Client: My target is the IIA subunit of a lactose/cellobiose-specific phosphotransferase system from Bacillota. Its sequence is: MEDIETLLMQIISYSGDCKSSCIEALDLFKEEDYSQANSKLESAYNSLLKAKKIHAKLLSESVDSSTMQISLFLVHAEDQMMSAETIITLVRKFLEIIKKEEGKSND

My starting design is a 91-residue minibinder: NVEEVLKKLLKENPDITKLVYETIKENRGKYDSGADAAIATFKQVKSKKLSPEENEALILIFMALFEYAEEQGGSSNFADIAFNFLEDFLQ

How does it sit on the target?

Consultant: The structures and outcomes here are all model-based predictions, untested by experiment. The binder mainly uses its third and fourth helices. On helix 3, Ala35 and Ile39 lie against the target's Ser13 and Tyr14, Phe42 meets target Glu5 and Met9, and Lys43 and Lys46 form salt bridges with the target's acidic N-terminal end.

On helix 4, Phe62 and Phe66 also touch target Met9, Ile59 and Met63 cover the area around target Phe73, and Glu70 pairs with target Lys19. Binder loops add hydrogen bonds to the target's Gly16, Asp17 and Ser20.

Client: Should I expect tighter or looser binding after the binder swap p.Ala57Gly?

Consultant: Neither, really: predicted binding is about the same. Position 57 is in helix 4, and neither alanine nor glycine keeps any contact with the target there. The starting design stays.

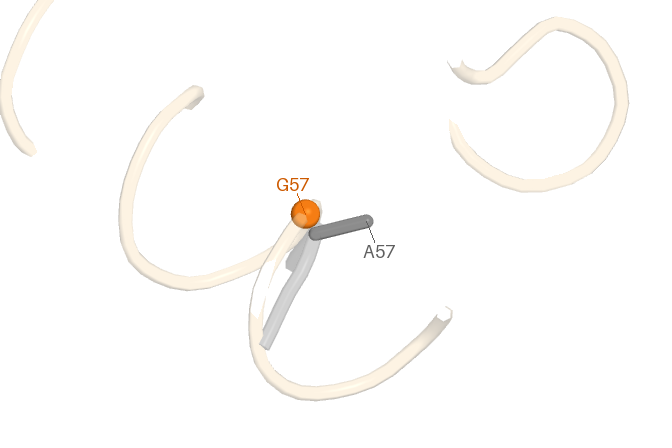
The binder swap p.Ala57Gly, with the old side chain gray and the new one orange; target residues, blue in close-ups, are too distant to appear. Here and below, any dashes link polar atoms that lie close in one sampled model; the description keeps to bonds found in a majority of the models.

Client: Should the p.Asn84Asp candidate be considered a downgrade?

Consultant: No, it is predicted to be essentially a lateral move. The swap adds a negative charge on helix 5, where neither residue engages the target. It is not kept.

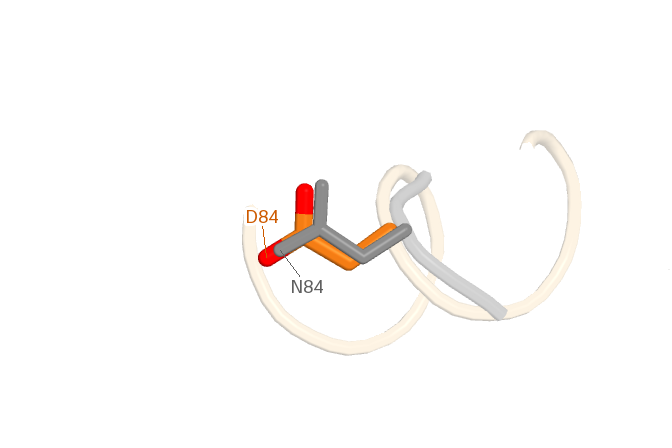
The binder swap p.Asn84Asp, with no target residue near enough to draw.

Client: What is the expected affinity change for p.Ser33Thr with p.Lys46Leu?

Consultant: A large decrease is expected. Binder Ser33, in a loop, hydrogen-bonds to target Asp17, while binder Lys46 forms salt bridges with target Asp3 and Glu5. The candidate cannot be placed reliably on the target, so its new contacts are unknown. Leucine cannot form salt bridges, and threonine's extra methyl might disturb the loop, but either swap could be responsible. Both are dropped.

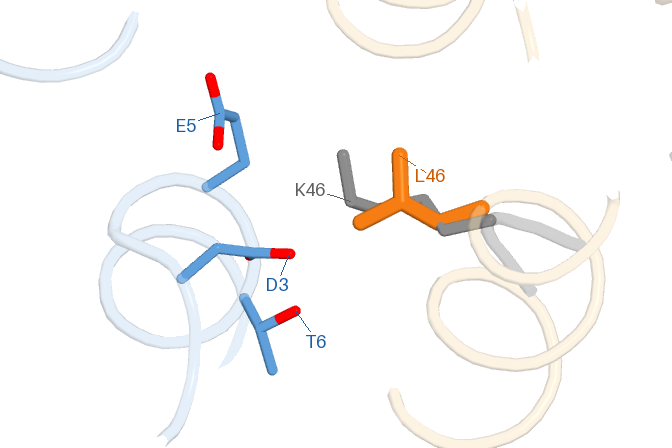
The binder swap p.Lys46Leu beside target Asp3, Glu5 and Thr6.

Client: Could p.Ile59Asn with p.Gly74Gln give the binder a tighter hold?

Consultant: No, the modelled hold stays similar. Like isoleucine, binder Asn59 rests against target Glu5 and Phe73, and it adds a hydrogen bond to that glutamate. In the binder's loop, Gly74 only grazes target Ser20, and glutamine finds no lasting partner. Elsewhere, binder Phe42 reaches target Phe73 and binder Ser75 gains a hydrogen bond to target Ser20. The added contacts bring no clear advantage, and neither swap is kept.

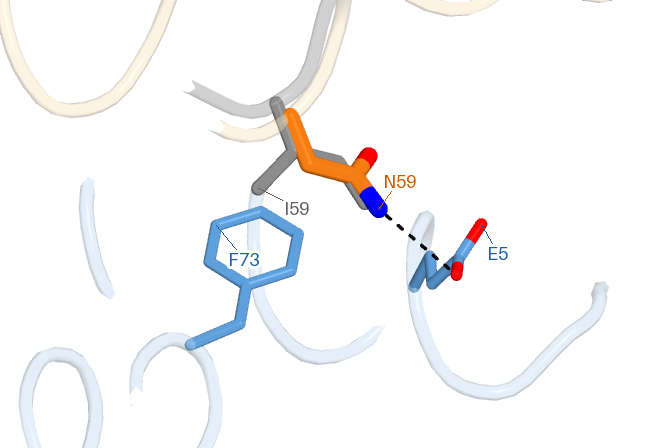
The binder swap p.Ile59Asn beside target Glu5 and Phe73.

Client: Tighter or looser binding after p.Ser75Ala and p.Ser76Asn together?

Consultant: Tighter, by prediction. In this binder loop, Ala75 trades serine's hydrogen bond to the backbone of target Gly16 for a packing contact, and keeps its own backbone bond to target Ser20. Binder Ser76 offers only a backbone bond to that same serine, whereas Asn76 lies against it and hydrogen-bonds to target Ser21 and Glu24.

The longer amide side chain plausibly suits this polar patch, though the credit cannot be divided between the swaps. Both carry forward as the best design so far.

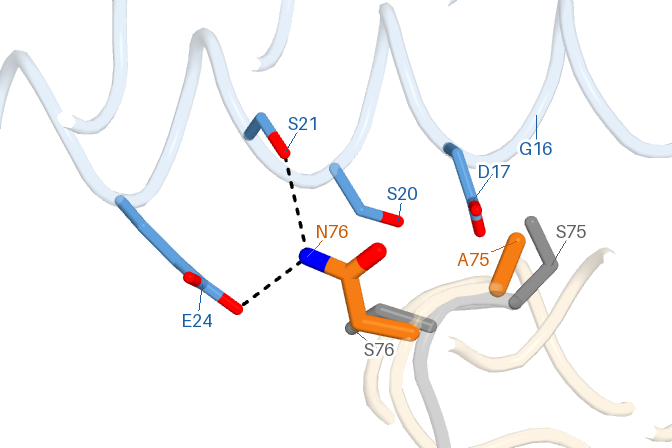
The binder swaps p.Ser76Asn and p.Ser75Ala with target Gly16, Asp17, Ser20, Ser21 and Glu24.

Client: Is p.Thr17Ala a downgrade from that design?

Consultant: No, the prediction is about level. Binder position 17 is on helix 2 and has no persistent target contact before or after, so threonine stays.

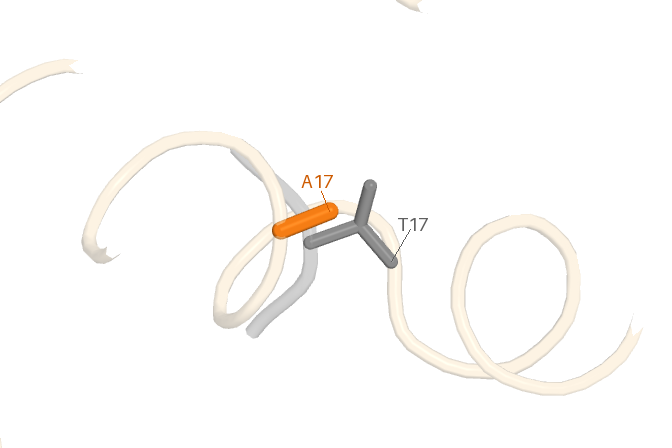
The binder swap p.Thr17Ala, with no target residue close enough to show.

Client: What affinity change is expected for p.Ile39Val?

Consultant: A predicted decrease. Binder Ile39 spans target Gln10, Ser13 and Tyr14, but valine, one carbon smaller, reaches only Gln10. Binder Asn76 also loses its hydrogen bond to target Ser21. Isoleucine's extra reach seems to matter for covering this stretch of target helix, so even a conservative swap can be costly. Ile39 stays.

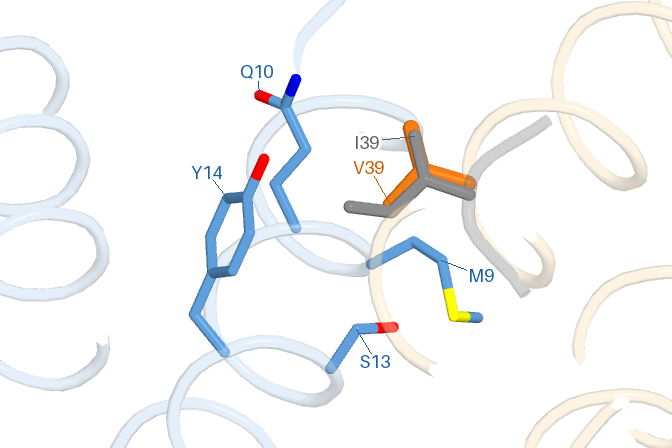
The binder swap p.Ile39Val with target Met9, Gln10, Ser13 and Tyr14.

Client: Could p.Asp36Glu tighten the hold on the target?

Consultant: No, the computed hold is much the same. On helix 3, binder Asp36 hydrogen-bonds to target Tyr14, while the longer glutamate forms a salt bridge with target Lys50 instead. One polar interaction apparently makes up for the other, and aspartate is retained.

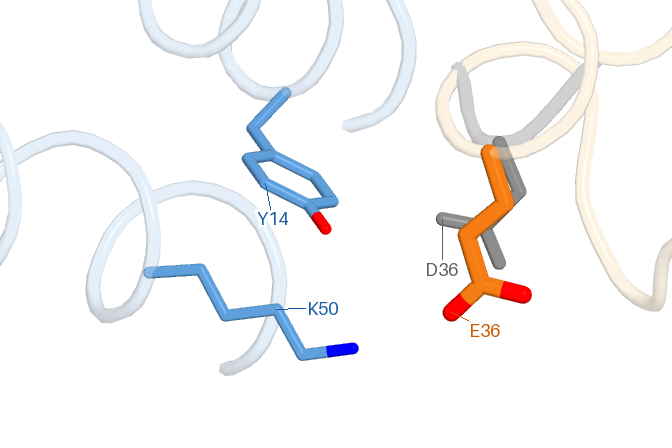
The binder swap p.Asp36Glu with target Tyr14 and Lys50.

Client: Is binding tighter or looser after p.Phe66His?

Consultant: It is predicted to be tighter. In the best design so far, binder Phe66 on helix 4 touches target Ile12, Ser13 and Gly16. Histidine keeps only the Ile12 contact, so the contacts do not explain the gain. A smaller, more polar ring may suit this partly polar surface, but that is conjecture. His66 carries forward.

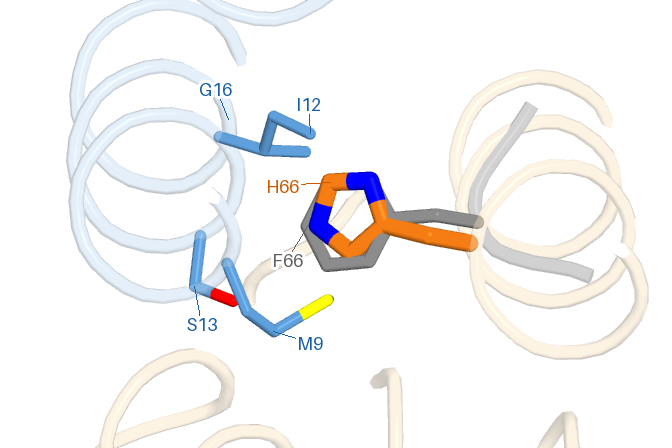
The binder swap p.Phe66His with target Met9, Ile12, Ser13 and Gly16.

Client: Would p.Ala35Asn count as a downgrade?

Consultant: Yes, a large predicted downgrade. Binder Ala35 nestles against target Ser13, Tyr14 and Asp17, with its backbone hydrogen-bonded to that aspartate. With asparagine, no trustworthy bound arrangement emerges. The likely reason is that such a close approach leaves little room for a larger side chain. Alanine stays.

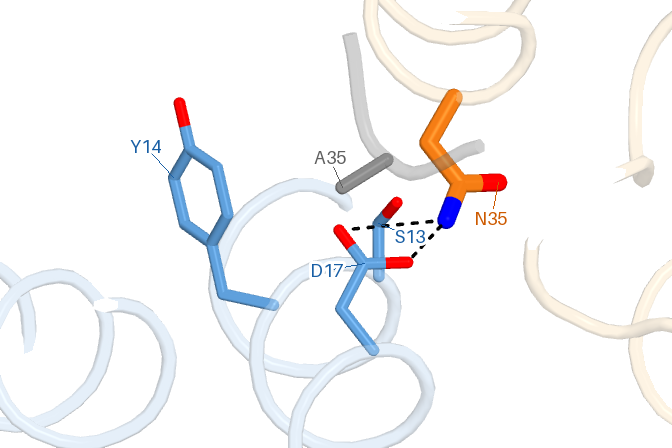
The binder swap p.Ala35Asn with target Ser13, Tyr14 and Asp17.

Client: How is affinity expected to change with p.Ser33Asp plus p.Lys46Ser?

Consultant: It is expected to fall. Binder Ser33 by now only brushes target Asp17, and aspartate there makes no stable contact. Serine at binder position 46 gives up the salt bridges to target Asp3 and Glu5. Binder Ala75 regains a backbone bond to target Ser20, absent in the best design so far, but binder Ala35, Asp36 and Phe42 lose interactions with target Asp17, Tyr14 and Phe73, respectively.

Removing a positive charge and adding a negative one could each hurt near these acidic target residues, and the effects are not separated. Neither swap is kept.

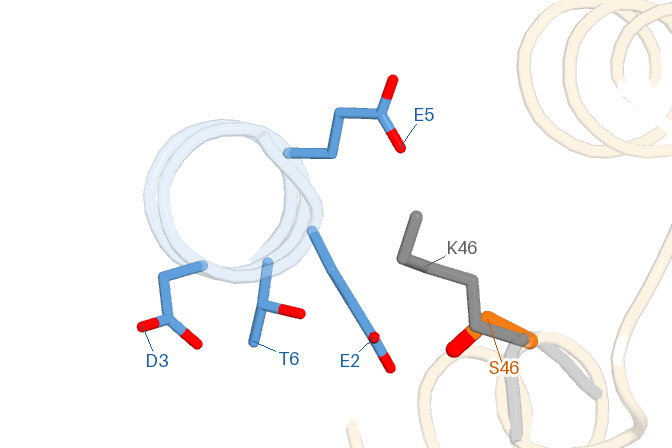
The binder swap p.Lys46Ser with target Glu2, Asp3, Glu5 and Thr6.

Client: Could p.Ile59Asn on its own give a tighter hold?

Consultant: No, the predicted hold again stays similar. Binder Asn59 still touches target Phe73, and it replaces isoleucine's packing against target Glu5 with a hydrogen bond. Lying between an acid and an aromatic ring, this position seems to accept either chemistry. Ile59 remains.

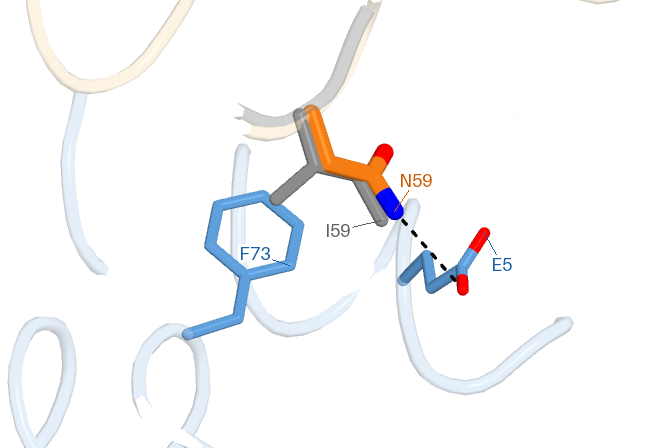
The single binder swap p.Ile59Asn with target Glu5 and Phe73.

Client: Tighter or looser after p.Phe42Tyr with p.Phe62Tyr?

Consultant: Looser, according to the prediction. Binder Phe42 contacts target Glu5, Met9 and Phe73, whereas tyrosine meets Thr6 and Met9. Binder Tyr62 keeps phenylalanine's contact with target Met9 and adds a hydrogen bond to target Ser13, while binder Met63 loses touch with target Leu72. An added hydroxyl may unsettle this largely nonpolar cluster, though it is unclear which swap is responsible. Both are dropped.

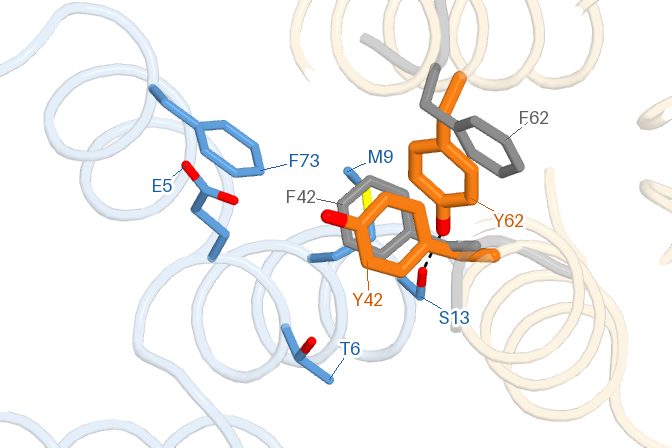
The binder swaps p.Phe42Tyr and p.Phe62Tyr with target Glu5, Thr6, Met9, Ser13 and Phe73.

Client: Should I regard p.Ala35Ile as a downgrade from the best design so far?

Consultant: Yes, it is predicted to be a severe one. Isoleucine still touches target Ser13, Tyr14 and Asp17, but the backbone hydrogen bond to Asp17 disappears. Binder Met63 loses target Leu72, and binder Asn76 loses its packing and backbone bond with target Ser20, although binder Ala75 gains a backbone bond there. Since polar asparagine and nonpolar isoleucine both do badly, size is the likelier problem. Ala35 stays.

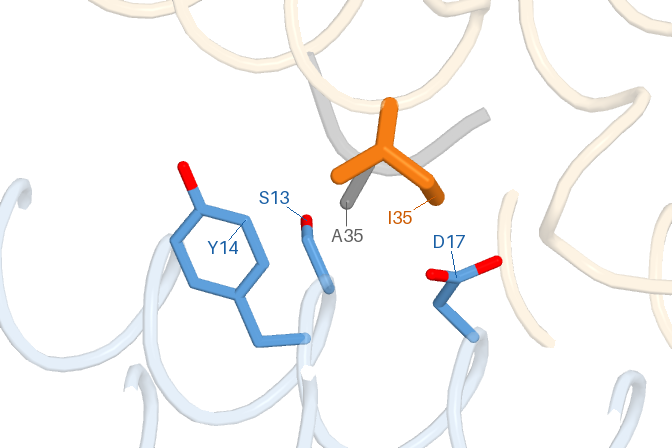
The binder swap p.Ala35Ile with target Ser13, Tyr14 and Asp17.

Client: What is the expected affinity change for p.Phe62Met?

Consultant: An increase is expected. At this helix 4 position, both residues lean on target Met9, so the contacts alone give no reason. Flexible methionine may fit against it more comfortably than a rigid ring while keeping the site nonpolar. Met62 joins the best design so far.

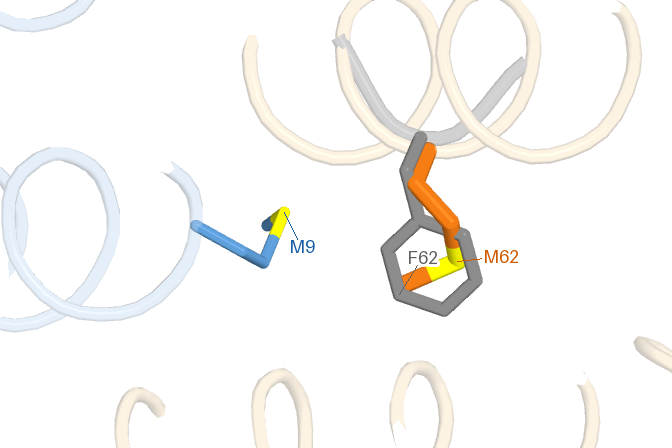
The binder swap p.Phe62Met beside target Met9.

Client: Could p.Ala75Asn give the binder a tighter hold?

Consultant: No, the modelled hold is looser. Like alanine, asparagine in this loop sits against target Gly16. It adds a backbone hydrogen bond to target Ser20, and binder His66 gains contact with target Ser13, so the contacts do not account for the decline. Perhaps the amide is costly to remove from water without a partner of its own. Alanine is retained.

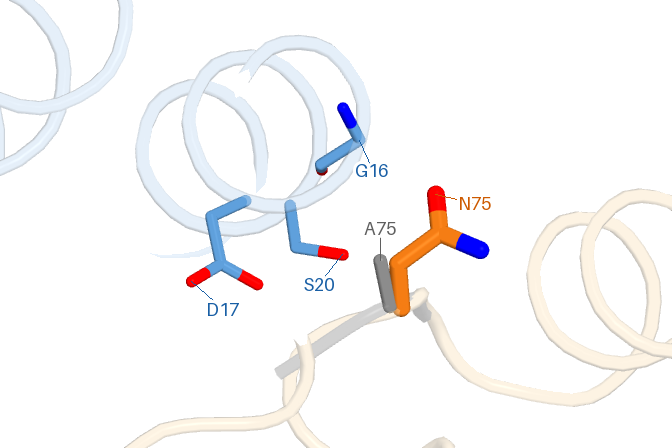
The binder swap p.Ala75Asn with target Gly16, Asp17 and Ser20.

Client: Which design comes out best overall?

Consultant: The one carrying p.Phe62Met, p.Phe66His, p.Ser75Ala and p.Ser76Asn. It is predicted to bind far better than the start, and its interface is modelled with confidence. Its sequence is: NVEEVLKKLLKENPDITKLVYETIKENRGKYDSGADAAIATFKQVKSKKLSPEENEALILIMMALHEYAEEQGGANNFADIAFNFLEDFLQ

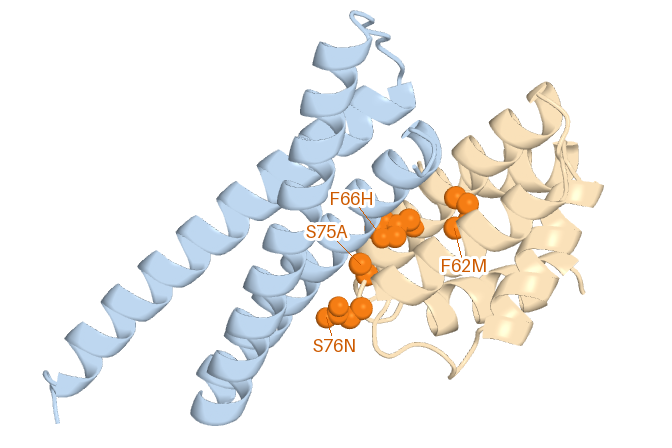
The whole final complex, with the target pale blue, the binder pale orange and side chains that differ from the start as orange spheres.

Client: So what does this target want from a binder?

Consultant: The predictions favor a close, mostly nonpolar center. Binder position 35 should stay as small as alanine, with its backbone bonded to target Asp17, and position 39 needs isoleucine's reach to target Ser13 and Tyr14. Binder Phe42, Met62 and Met63 cover the patch formed by target Met9, Leu72 and Phe73. Methionine is favored over phenylalanine at binder position 62, as is histidine at 66, beside target Ile12.

Around that center, the favored design supplies polar partners: binder Lys43 and Lys46 for target Glu2, Asp3 and Glu5, binder Asn55 for that same Glu5, and binder Glu70 for target Lys19, though none of these is varied alone. In the binder's loop, Ala75 and Asn76 are favored as a pair, meeting target Gly16, Ser20, Ser21 and Glu24. Binder positions 36 and 59 allow some latitude, and the swaps away from the interface change little.

The predictions argue against bulk at binder position 35, shortening 39, asparagine at 75, tyrosines at both 42 and 62, and replacing Ser33 and Lys46 together. They also caution against choosing a swap just because it adds a hydrogen bond, since fit appears to matter more.